The target is a thioesterase domain-containing protein.

Target sequence: MQIRTHLSIQRKWVGQALEVETDHFARASLVTTDAMVVDERGLVHGGFSFGLADYAAMLAVNHPNVVLTSVRVNFVHPVKVGDILLALARVVEKKENKRKVQVEIRVADHAVLEGEFYCVILEKHVFDIVGSSEN

Starting antibody Fv, with its heavy chain (HC) and light chain (LC) each numbered sequentially: VH: QVQLVQSGAEVKKPGASVKVSCKASGYTFTEDYIHWVRQAPGQGLEWMGYILPELGAAKYAQNFQDRVTMTRDTSISTAYMELSRLRSDDTAVYYCARPDYWKLEEKVKDYWGQGTTVTVSS VL: DIVMSQSPSSLSASVGDRVTITCKSSQSVKLLFSDRNLLAWYQQKPGKSPKLLIYWASNLQSGVPDRFSGSGSGTDFTLTISSLQPEDFATYYCQQTDDPYTFGQGTKLEIK

Computed backbone of the complex, before any changes:
């Protein structure tokens, strides 16, 4: 497993890579903590399951210049503090520098998030592109 | 071929502990959960908990919470379930299982160990 | 905990018979914002580990004969065997896979 993207990301917030196959698929996990809850009932903020999903999607492409462009996500079940989230991301479409990645997150045997992540692989870092005009 | 091979039968006295092993082969051990389920003689199936081997993180059924510990050794692809303060009603066959319910993979498979008989008697 | 109640606890039937087994949960086992029901059916023969027959209430597991079918939603579920074969005499369990997980008490299907 050789990770080539998101090298500075904080694993405690977005999870840990478990398996990466460049431009094919990735698996990642996140144990949810008290720092992630929205209330005293232990409901976890959807941003953390989204963060895990996005991380898994970017790992599935595994390119240093990958950037996310759009997402379609359904939060299909609530997440409770202490839940062990497991994400599977799979590259399902490749067209030139564009990728479509499908992501599913489970708590054990049931889904909590399902989504499609659209991203592009840029020629160079996005900050080296910002402000360019090529119309 | 995915296989889960469990340790052999055990006989224990009340108050003792038992540690059952489950060795996985034919897949990447760390890629999914391992569940533990038991079945007392002539009775139904009872879920005990699961572990995610990569993290060593586990979740237990409430009625086992204070007596069960699930661990693993990733170097030998083996999961463990330890049940302490054994009682005679803990006599059962103990199974490890790996259900695989990923919608994205369009294959749903279940894999079960052969079971480990634990007998608790004075 | 979600209690799963199966009916009947046992039944006798002949080869070729149509049999139905029901499973009721104490609360809905449907994903809150999806149509997926977190309900599985297992078959277990004496001395063997359980085998998955049906997942997500109605999806037939690969390699399971199409005489097996599952139906239901929310709290009420049914396993149907349309034409019983000799190899179908076993004990059947429903299982909910919401959190925490629980099994029904089982239904023993015996040859008449």
């Amino acid at each position: 497993m050789q990770i080539r993207t998101h090298l500075s990301i904080q694993r405690k917030w977005v999870g840990q890579a478990l398996e990466v196959e460049t431009d094919h698929f990735a698996r990642a996990s996140l144990v949810t903590t008290d720092a992630m809850v929205v209330d005293e009932r232990g409901l976890v903020h959807g941003g953390f399951s989204f963060g895990l999903a996005d991380y898994a999607a970017m790992l599935a492409v595994n390119h240093p210049n990958v950037v996310l462009t759009s997402v379609r996500v359904n939060f299909v079940h609530p997440v409770k503090v202490g839940d062990i989230l497991l994400a599977l991301a799979r590259v399902v479409e490749k067209k030139e520098n564009k990728r479509k990645v499908q992501v599913e997150i489970r708590v054990a045997d049931h889904a909590v998030l399902e989504g499609e992540f659209y991203c592009v692989i840029l020629e160079k870092h996005v900050f080296d592109i910002v402000g360019s005009s090529e119309n | 071929q995915v296989q889960l091979v469990q340790s052999g039968a055990e006989v224990k006295k009340p108050g003792a502990s038992v540690k059952v092993s489950c060795k996985a082969s034919g897949y990447t051990f760390t890629e999914d959960y391992i569940h533990w389920v038991r079945q007392a003689p002539g009775q139904g199936l009872e879920w005990m908990g699961y572990i995610l081997p990569e993290l060593g993180a586990a979740k237990y059924a409430q009625n086992f919470q204070d007596r069960v510990t699930m661990t693993r050794d990733t170097s030998i692809s083996t999961a463990y379930m330890e049940l302490s303060r054994l009682r005679s009603d803990d006599t059962a066959v103990y199974y490890c299982a790996r259900p695989d319910y990923w919608k994205l993979e369009e294959k749903v498979k279940d894999y079960w160990g052969q079971g480990t008989t634990v007998t608790v008697s004075s | 905990d979600i209690v799963m109640s199966q009916s009947p606890s046992s039944l006798s039937a002949s080869v070729g018979d149509r049999v139905t087994i029901t499973c009721k949960s104490s609360q809905s086992v449907k994903l809150l914002f999806s149509d997926r029901n977190l309900l599985a059916w297992y078959q277990q023969k004496p001395g063997k580990s359980p085998k998955l027959l049906i997942y997500w209430a109605s999806n037939l597991q690969s390699g399971v004969p199409d005489r097996f079918s599952g139906s239901g939603s929310g709290t009420d579920f049914t396993l149907t065997i349309s034409s019983l074969q000799p190899e179908d005499f076993a004990t059947y369990y429903c299982q909910q896979t919401d959190d925490p997980y629980t099994f029904g008490q089982g239904t023993k299907l015996e040859i008449k």

Every structure here is predicted, and every binding outcome is computed from those structures rather than measured.

The first variant is LC L31->K, replacing a leucine that lies against target H77 and H110. Predicted affinity is lower, so the leucine stays. The lysine cannot be placed reliably, which leaves no contacts to explain the result.

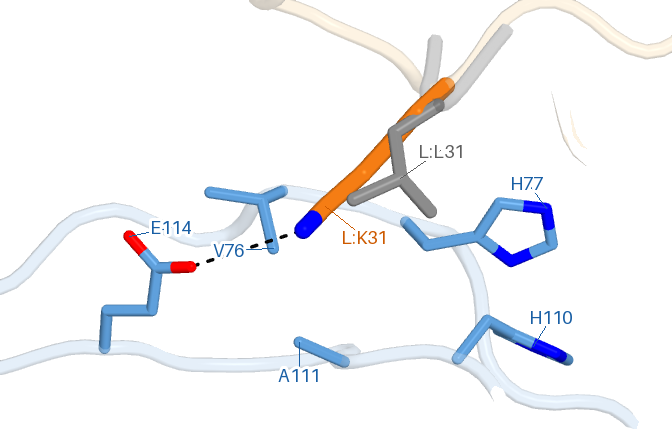
LC L31->K near target H77 and H110, with the old side chain in gray, the new one in orange and target residues in blue. Here and below, any dashes link polar atoms that lie close in one sampled model; a bond that most other predictions lack is treated as absent in the text.

Next comes HC A57->I/LC D98->Y. The alanine touches target I84, and the aspartate hydrogen-bonds to target H77. The pair is predicted to strengthen binding and becomes the best design so far. Isoleucine also meets I84, while tyrosine rests against H77 and hydrogen-bonds through its backbone to target H110. Added nonpolar surface may outweigh the loss of HC Y33's contacts with I84 and HC K59's salt bridge to target D83, though neither edit can be credited alone.

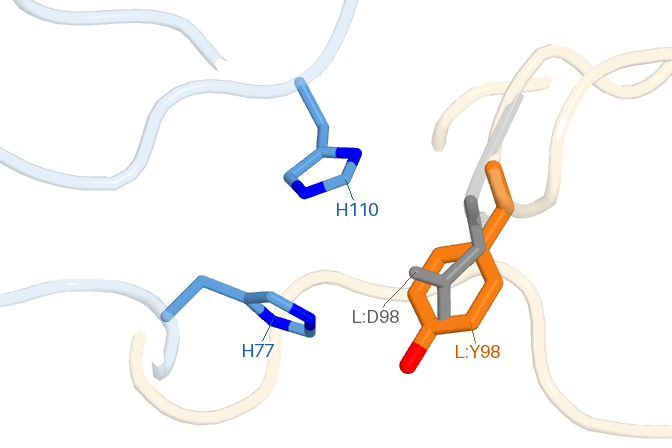
LC D98->Y beside target H77 and H110.

HC Y33->I/LC L31->K/LC T97->N changes a tyrosine touching target L86 and A108, a leucine touching target H77, H110 and A111, and a threonine touching target D109. This variant comes out behind in the prediction and is dropped. Asparagine keeps the D109 contact, but isoleucine loses L86, and lysine leaves the histidines for target V76 and the A111 backbone. The lost packing probably costs more than new salt bridges elsewhere return.

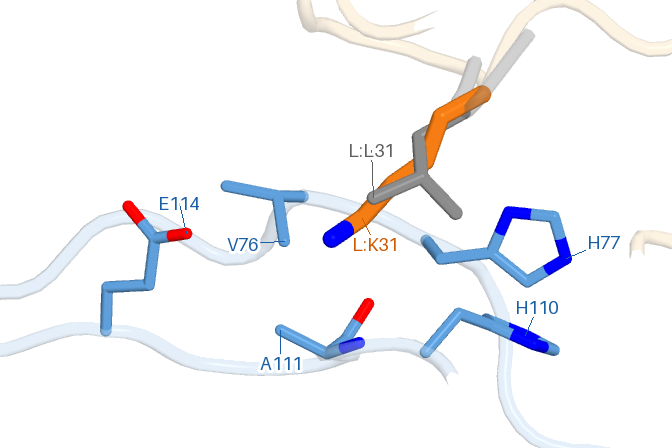
LC L31->K with target V76, H77, H110 and A111.

HC E105->K reverses the charge of a CDR-H3 residue resting on target L88. Predicted affinity is higher, and the edit is carried forward. Lysine rests on the same leucine, while HC E31 loses a salt bridge to target R27, so the contacts do not explain the gain.

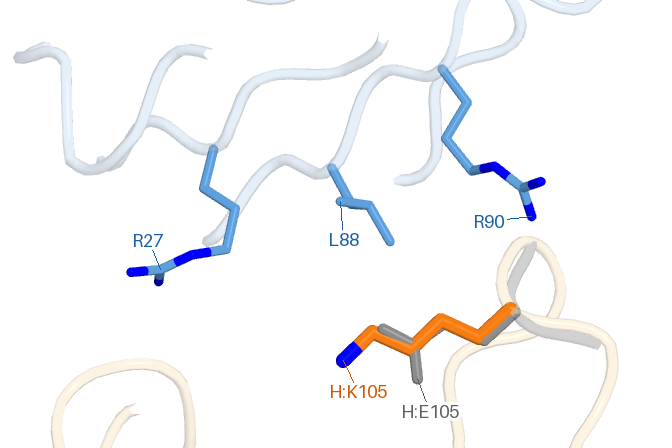
HC E105->K near target R27, L88 and R90.

LC T97->Y replaces a threonine that touches and hydrogen-bonds to target D109. Predicted affinity is essentially unchanged, and threonine is retained. Tyrosine touches D109 without the hydrogen bond, HC Y101 also meets D109, and LC R36 loses its salt bridge to target E104. These changes may roughly cancel.

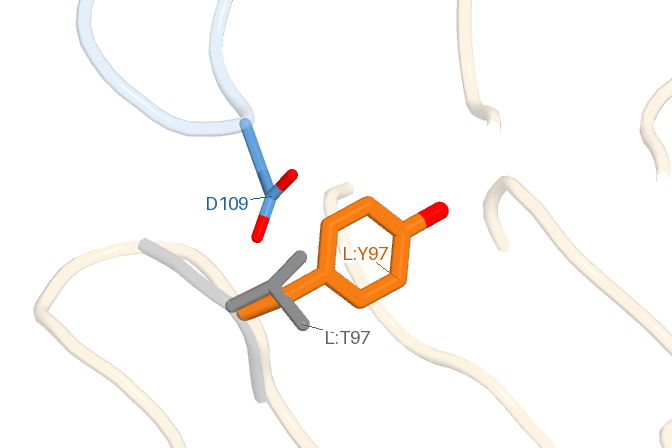
LC T97->Y beside target D109.

HC W102->D alters a tryptophan spread across target L86, A87, L88, E104 and R106. The predicted effect is strongly negative, and the edit is discarded. Aspartate keeps only the L88 packing and brings its negative charge close to E104, while HC L104 loses its backbone hydrogen bond to that glutamate. A broad ring likely covers these target strands in a way that a small acid cannot.

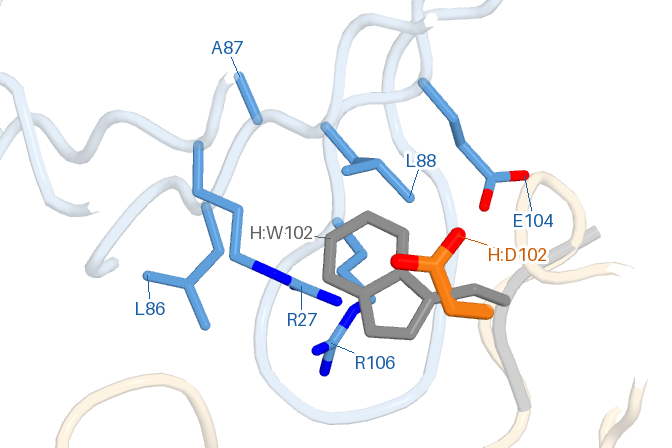
HC W102->D with target L86, A87, L88, E104 and R106.

In HC D32->Y, the original aspartate forms a salt bridge with target R106. The edit is predicted to weaken binding and is not kept. Tyrosine finds no lasting partner on the target, suggesting that charge pairing matters more here than bulk.

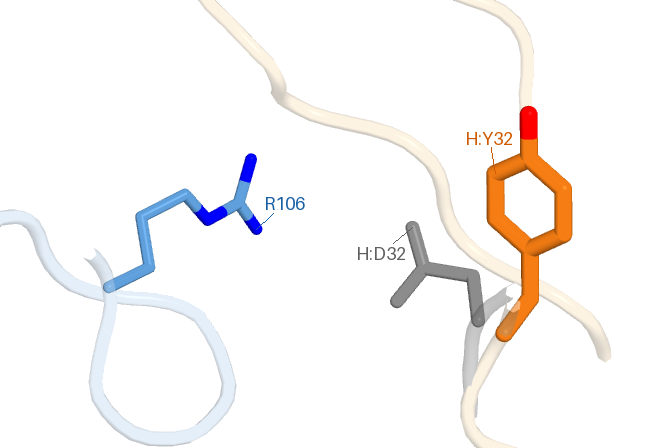
HC D32->Y near target R106.

HC I57->A/LC Y98->D restores two starting residues, replacing the isoleucine on target I84 and the tyrosine at target H77 and H110. Predicted affinity is lower, so the best design so far stands. Alanine still touches I84, aspartate regains its hydrogen bond to H77, and LC R36 loses its salt bridge to target E104. As before, the larger pair may offer better packing.

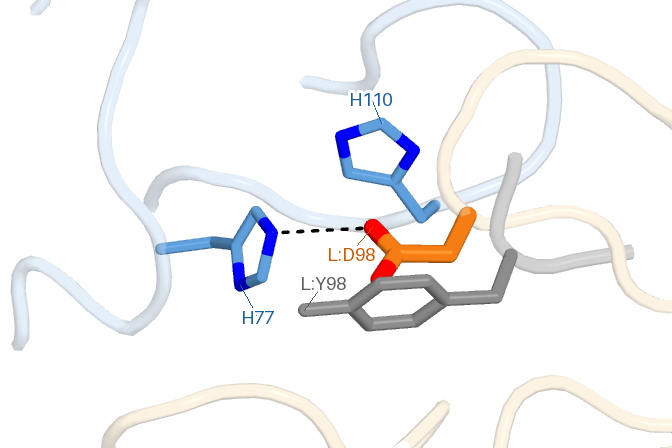
LC Y98->D beside target H77 and H110.

LC Y98->F removes the hydroxyl from that same tyrosine, which lies on target H77 and bonds through its backbone to target H110. The variant comes out about level in the prediction, and tyrosine stays. Phenylalanine still lies on H77 but lacks the backbone bond, so neither that bond nor the hydroxyl seems to contribute much.

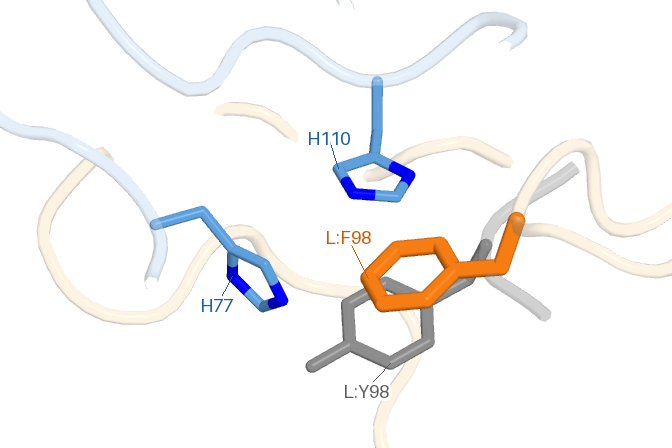
LC Y98->F beside target H77 and H110.

HC I57->A/HC D110->Y/LC Y98->D again replaces the residues at target I84, H77 and H110, and also changes a CDR-H3 aspartate with no stable target contact. The predicted effect is positive, and all three edits are carried forward. The new tyrosine touches and hydrogen-bonds to target D109. Alanine stays on I84, LC D98 bonds to H77 and touches H110, and HC Y33 gains hydrogen bonds to the target backbone at I84 and L86. Because the two reversions alone lower predicted affinity, the gain belongs to HC D110->Y. It probably helps by offering target D109 a hydrogen-bond donor in place of a like charge.

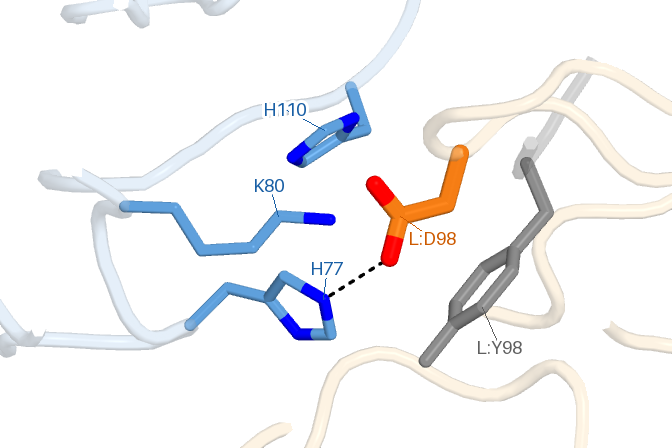
LC Y98->D with target H77, K80 and H110.

HC W102->D is now made in this updated design, where tryptophan still covers target L86, A87, L88, E104 and R106. Predicted affinity is lower, and tryptophan is retained. This time aspartate has no persistent contact with the target, and HC Y33 and HC H35 lose packing too. The ring may therefore help seat other parts of the heavy chain.

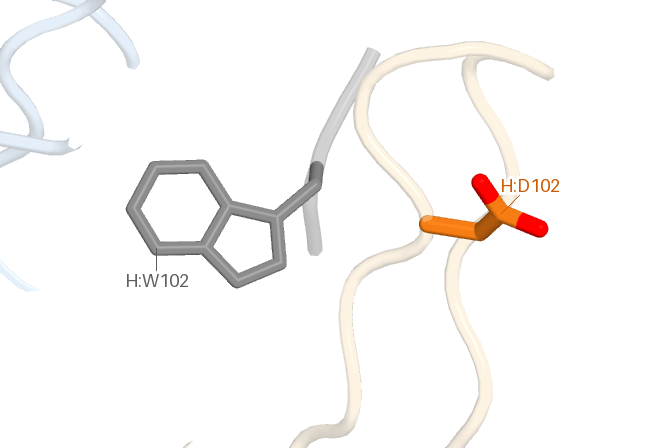
HC W102->D, with the old binder laid onto the new pose.

LC L31->I exchanges the leucine among target V76, H77, H110 and A111 for its isomer. The variant falls behind in the prediction and is set aside. Isoleucine reaches only V76, and neighboring LC L32 loses its backbone hydrogen bonds to V76 and H77 and its contact with target P78. Branching closer to the backbone may shift the loop, so nonpolar character alone seems insufficient.

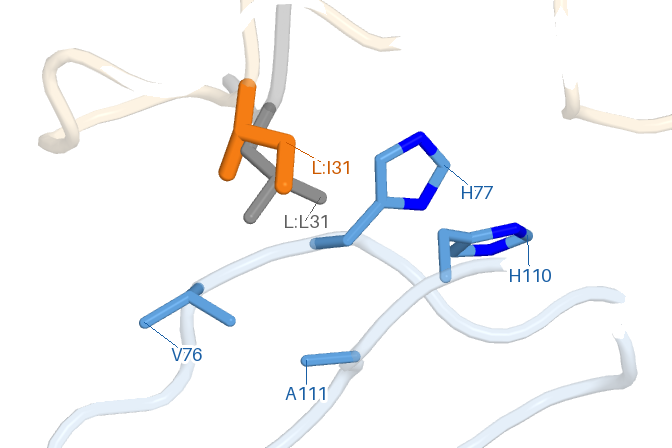
LC L31->I among target V76, H77, H110 and A111.

HC A57->I/HC K105->E changes the alanine on target I84 and a lysine that only grazes target L88 and R90. Predicted affinity is much lower, and neither edit is kept. Isoleucine still meets I84, and glutamate forms salt bridges with target R27 and R90. However, HC Y33 loses its I84 packing and its hydrogen bonds to the target backbone at L86 and R106. That disruption may outweigh the new charge pairs. The result agrees with the earlier preference for HC K105, but does not separate the two edits.

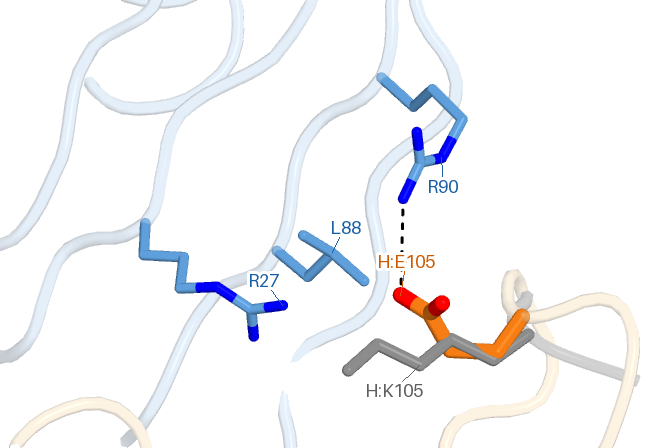
HC K105->E near target R27, L88 and R90.

HC L55->Q puts an amide in place of a CDR-H2 leucine touching target Q16. It is predicted to weaken binding greatly, so leucine remains. Glutamine instead hydrogen-bonds to target S29 and touches target V31, while HC Y33, HC H35 and HC Y101 lose contacts. Engaging these new partners may pull the heavy chain out of position.

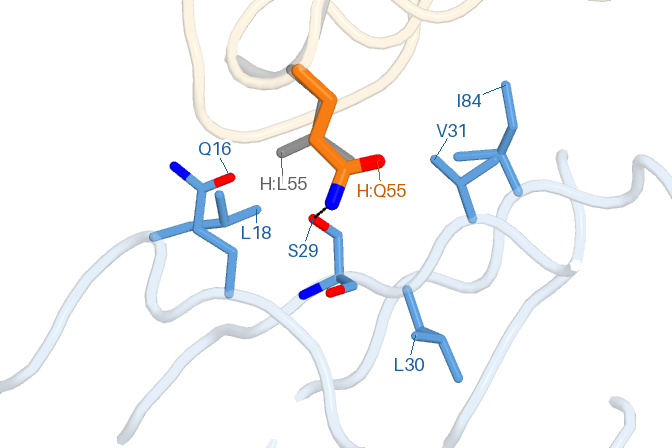
HC L55->Q with target Q16, S29 and V31.

HC A57->I/HC Y101->D/LC L38->S replaces the alanine on target I84, a tyrosine against target R106 and D109, and a leucine on target H110. This variant comes out far behind in the prediction and is dropped. Isoleucine keeps the I84 contact, but serine scarcely reaches H110. The new aspartate pairs with R106 yet sits near the negative D109, and HC D32 loses its own salt bridge to R106. Repulsion and lost packing are plausible causes, though no single edit can be blamed.

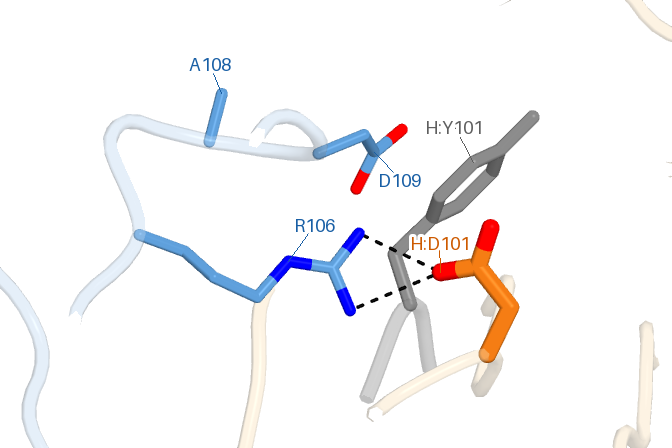
HC Y101->D near target R106, A108 and D109.

The best design overall differs from the start only by HC E105->K/HC D110->Y. Its predicted affinity is much higher, and its interface is modelled with confidence.

Final sequence: VH: QVQLVQSGAEVKKPGASVKVSCKASGYTFTEDYIHWVRQAPGQGLEWMGYILPELGAAKYAQNFQDRVTMTRDTSISTAYMELSRLRSDDTAVYYCARPDYWKLKEKVKYYWGQGTTVTVSS VL: DIVMSQSPSSLSASVGDRVTITCKSSQSVKLLFSDRNLLAWYQQKPGKSPKLLIYWASNLQSGVPDRFSGSGSGTDFTLTISSLQPEDFATYYCQQTDDPYTFGQGTKLEIK

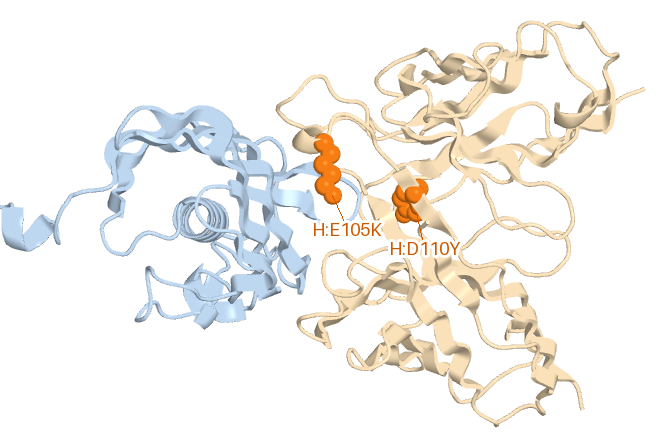
The final complex, with the target in pale blue, the binder in pale orange and the side chains of HC K105 and HC Y110 as orange spheres.

The predictions favor a binder that covers the target's strands with aromatic and nonpolar side chains: tryptophan at HC 102 over target L86 to L88, leucine at HC 104 alongside, and tyrosine at HC 33, which both packs and hydrogen-bonds to the target backbone. Among polar pairings, they favor aspartate at HC 32 for target R106 and tyrosine at HC 110 for target D109. Leucine is preferred at LC 31, against target H77 and H110, and at HC 55. Lysine is preferred to glutamate at HC 105, for reasons the contacts leave unclear.

They disfavor a small acid at HC 102 near target E104, lysine or isoleucine at LC 31, and glutamine at HC 55. More broadly, they argue against gaining a salt bridge or hydrogen bond at the expense of the contacts made by HC Y33 and its neighbors.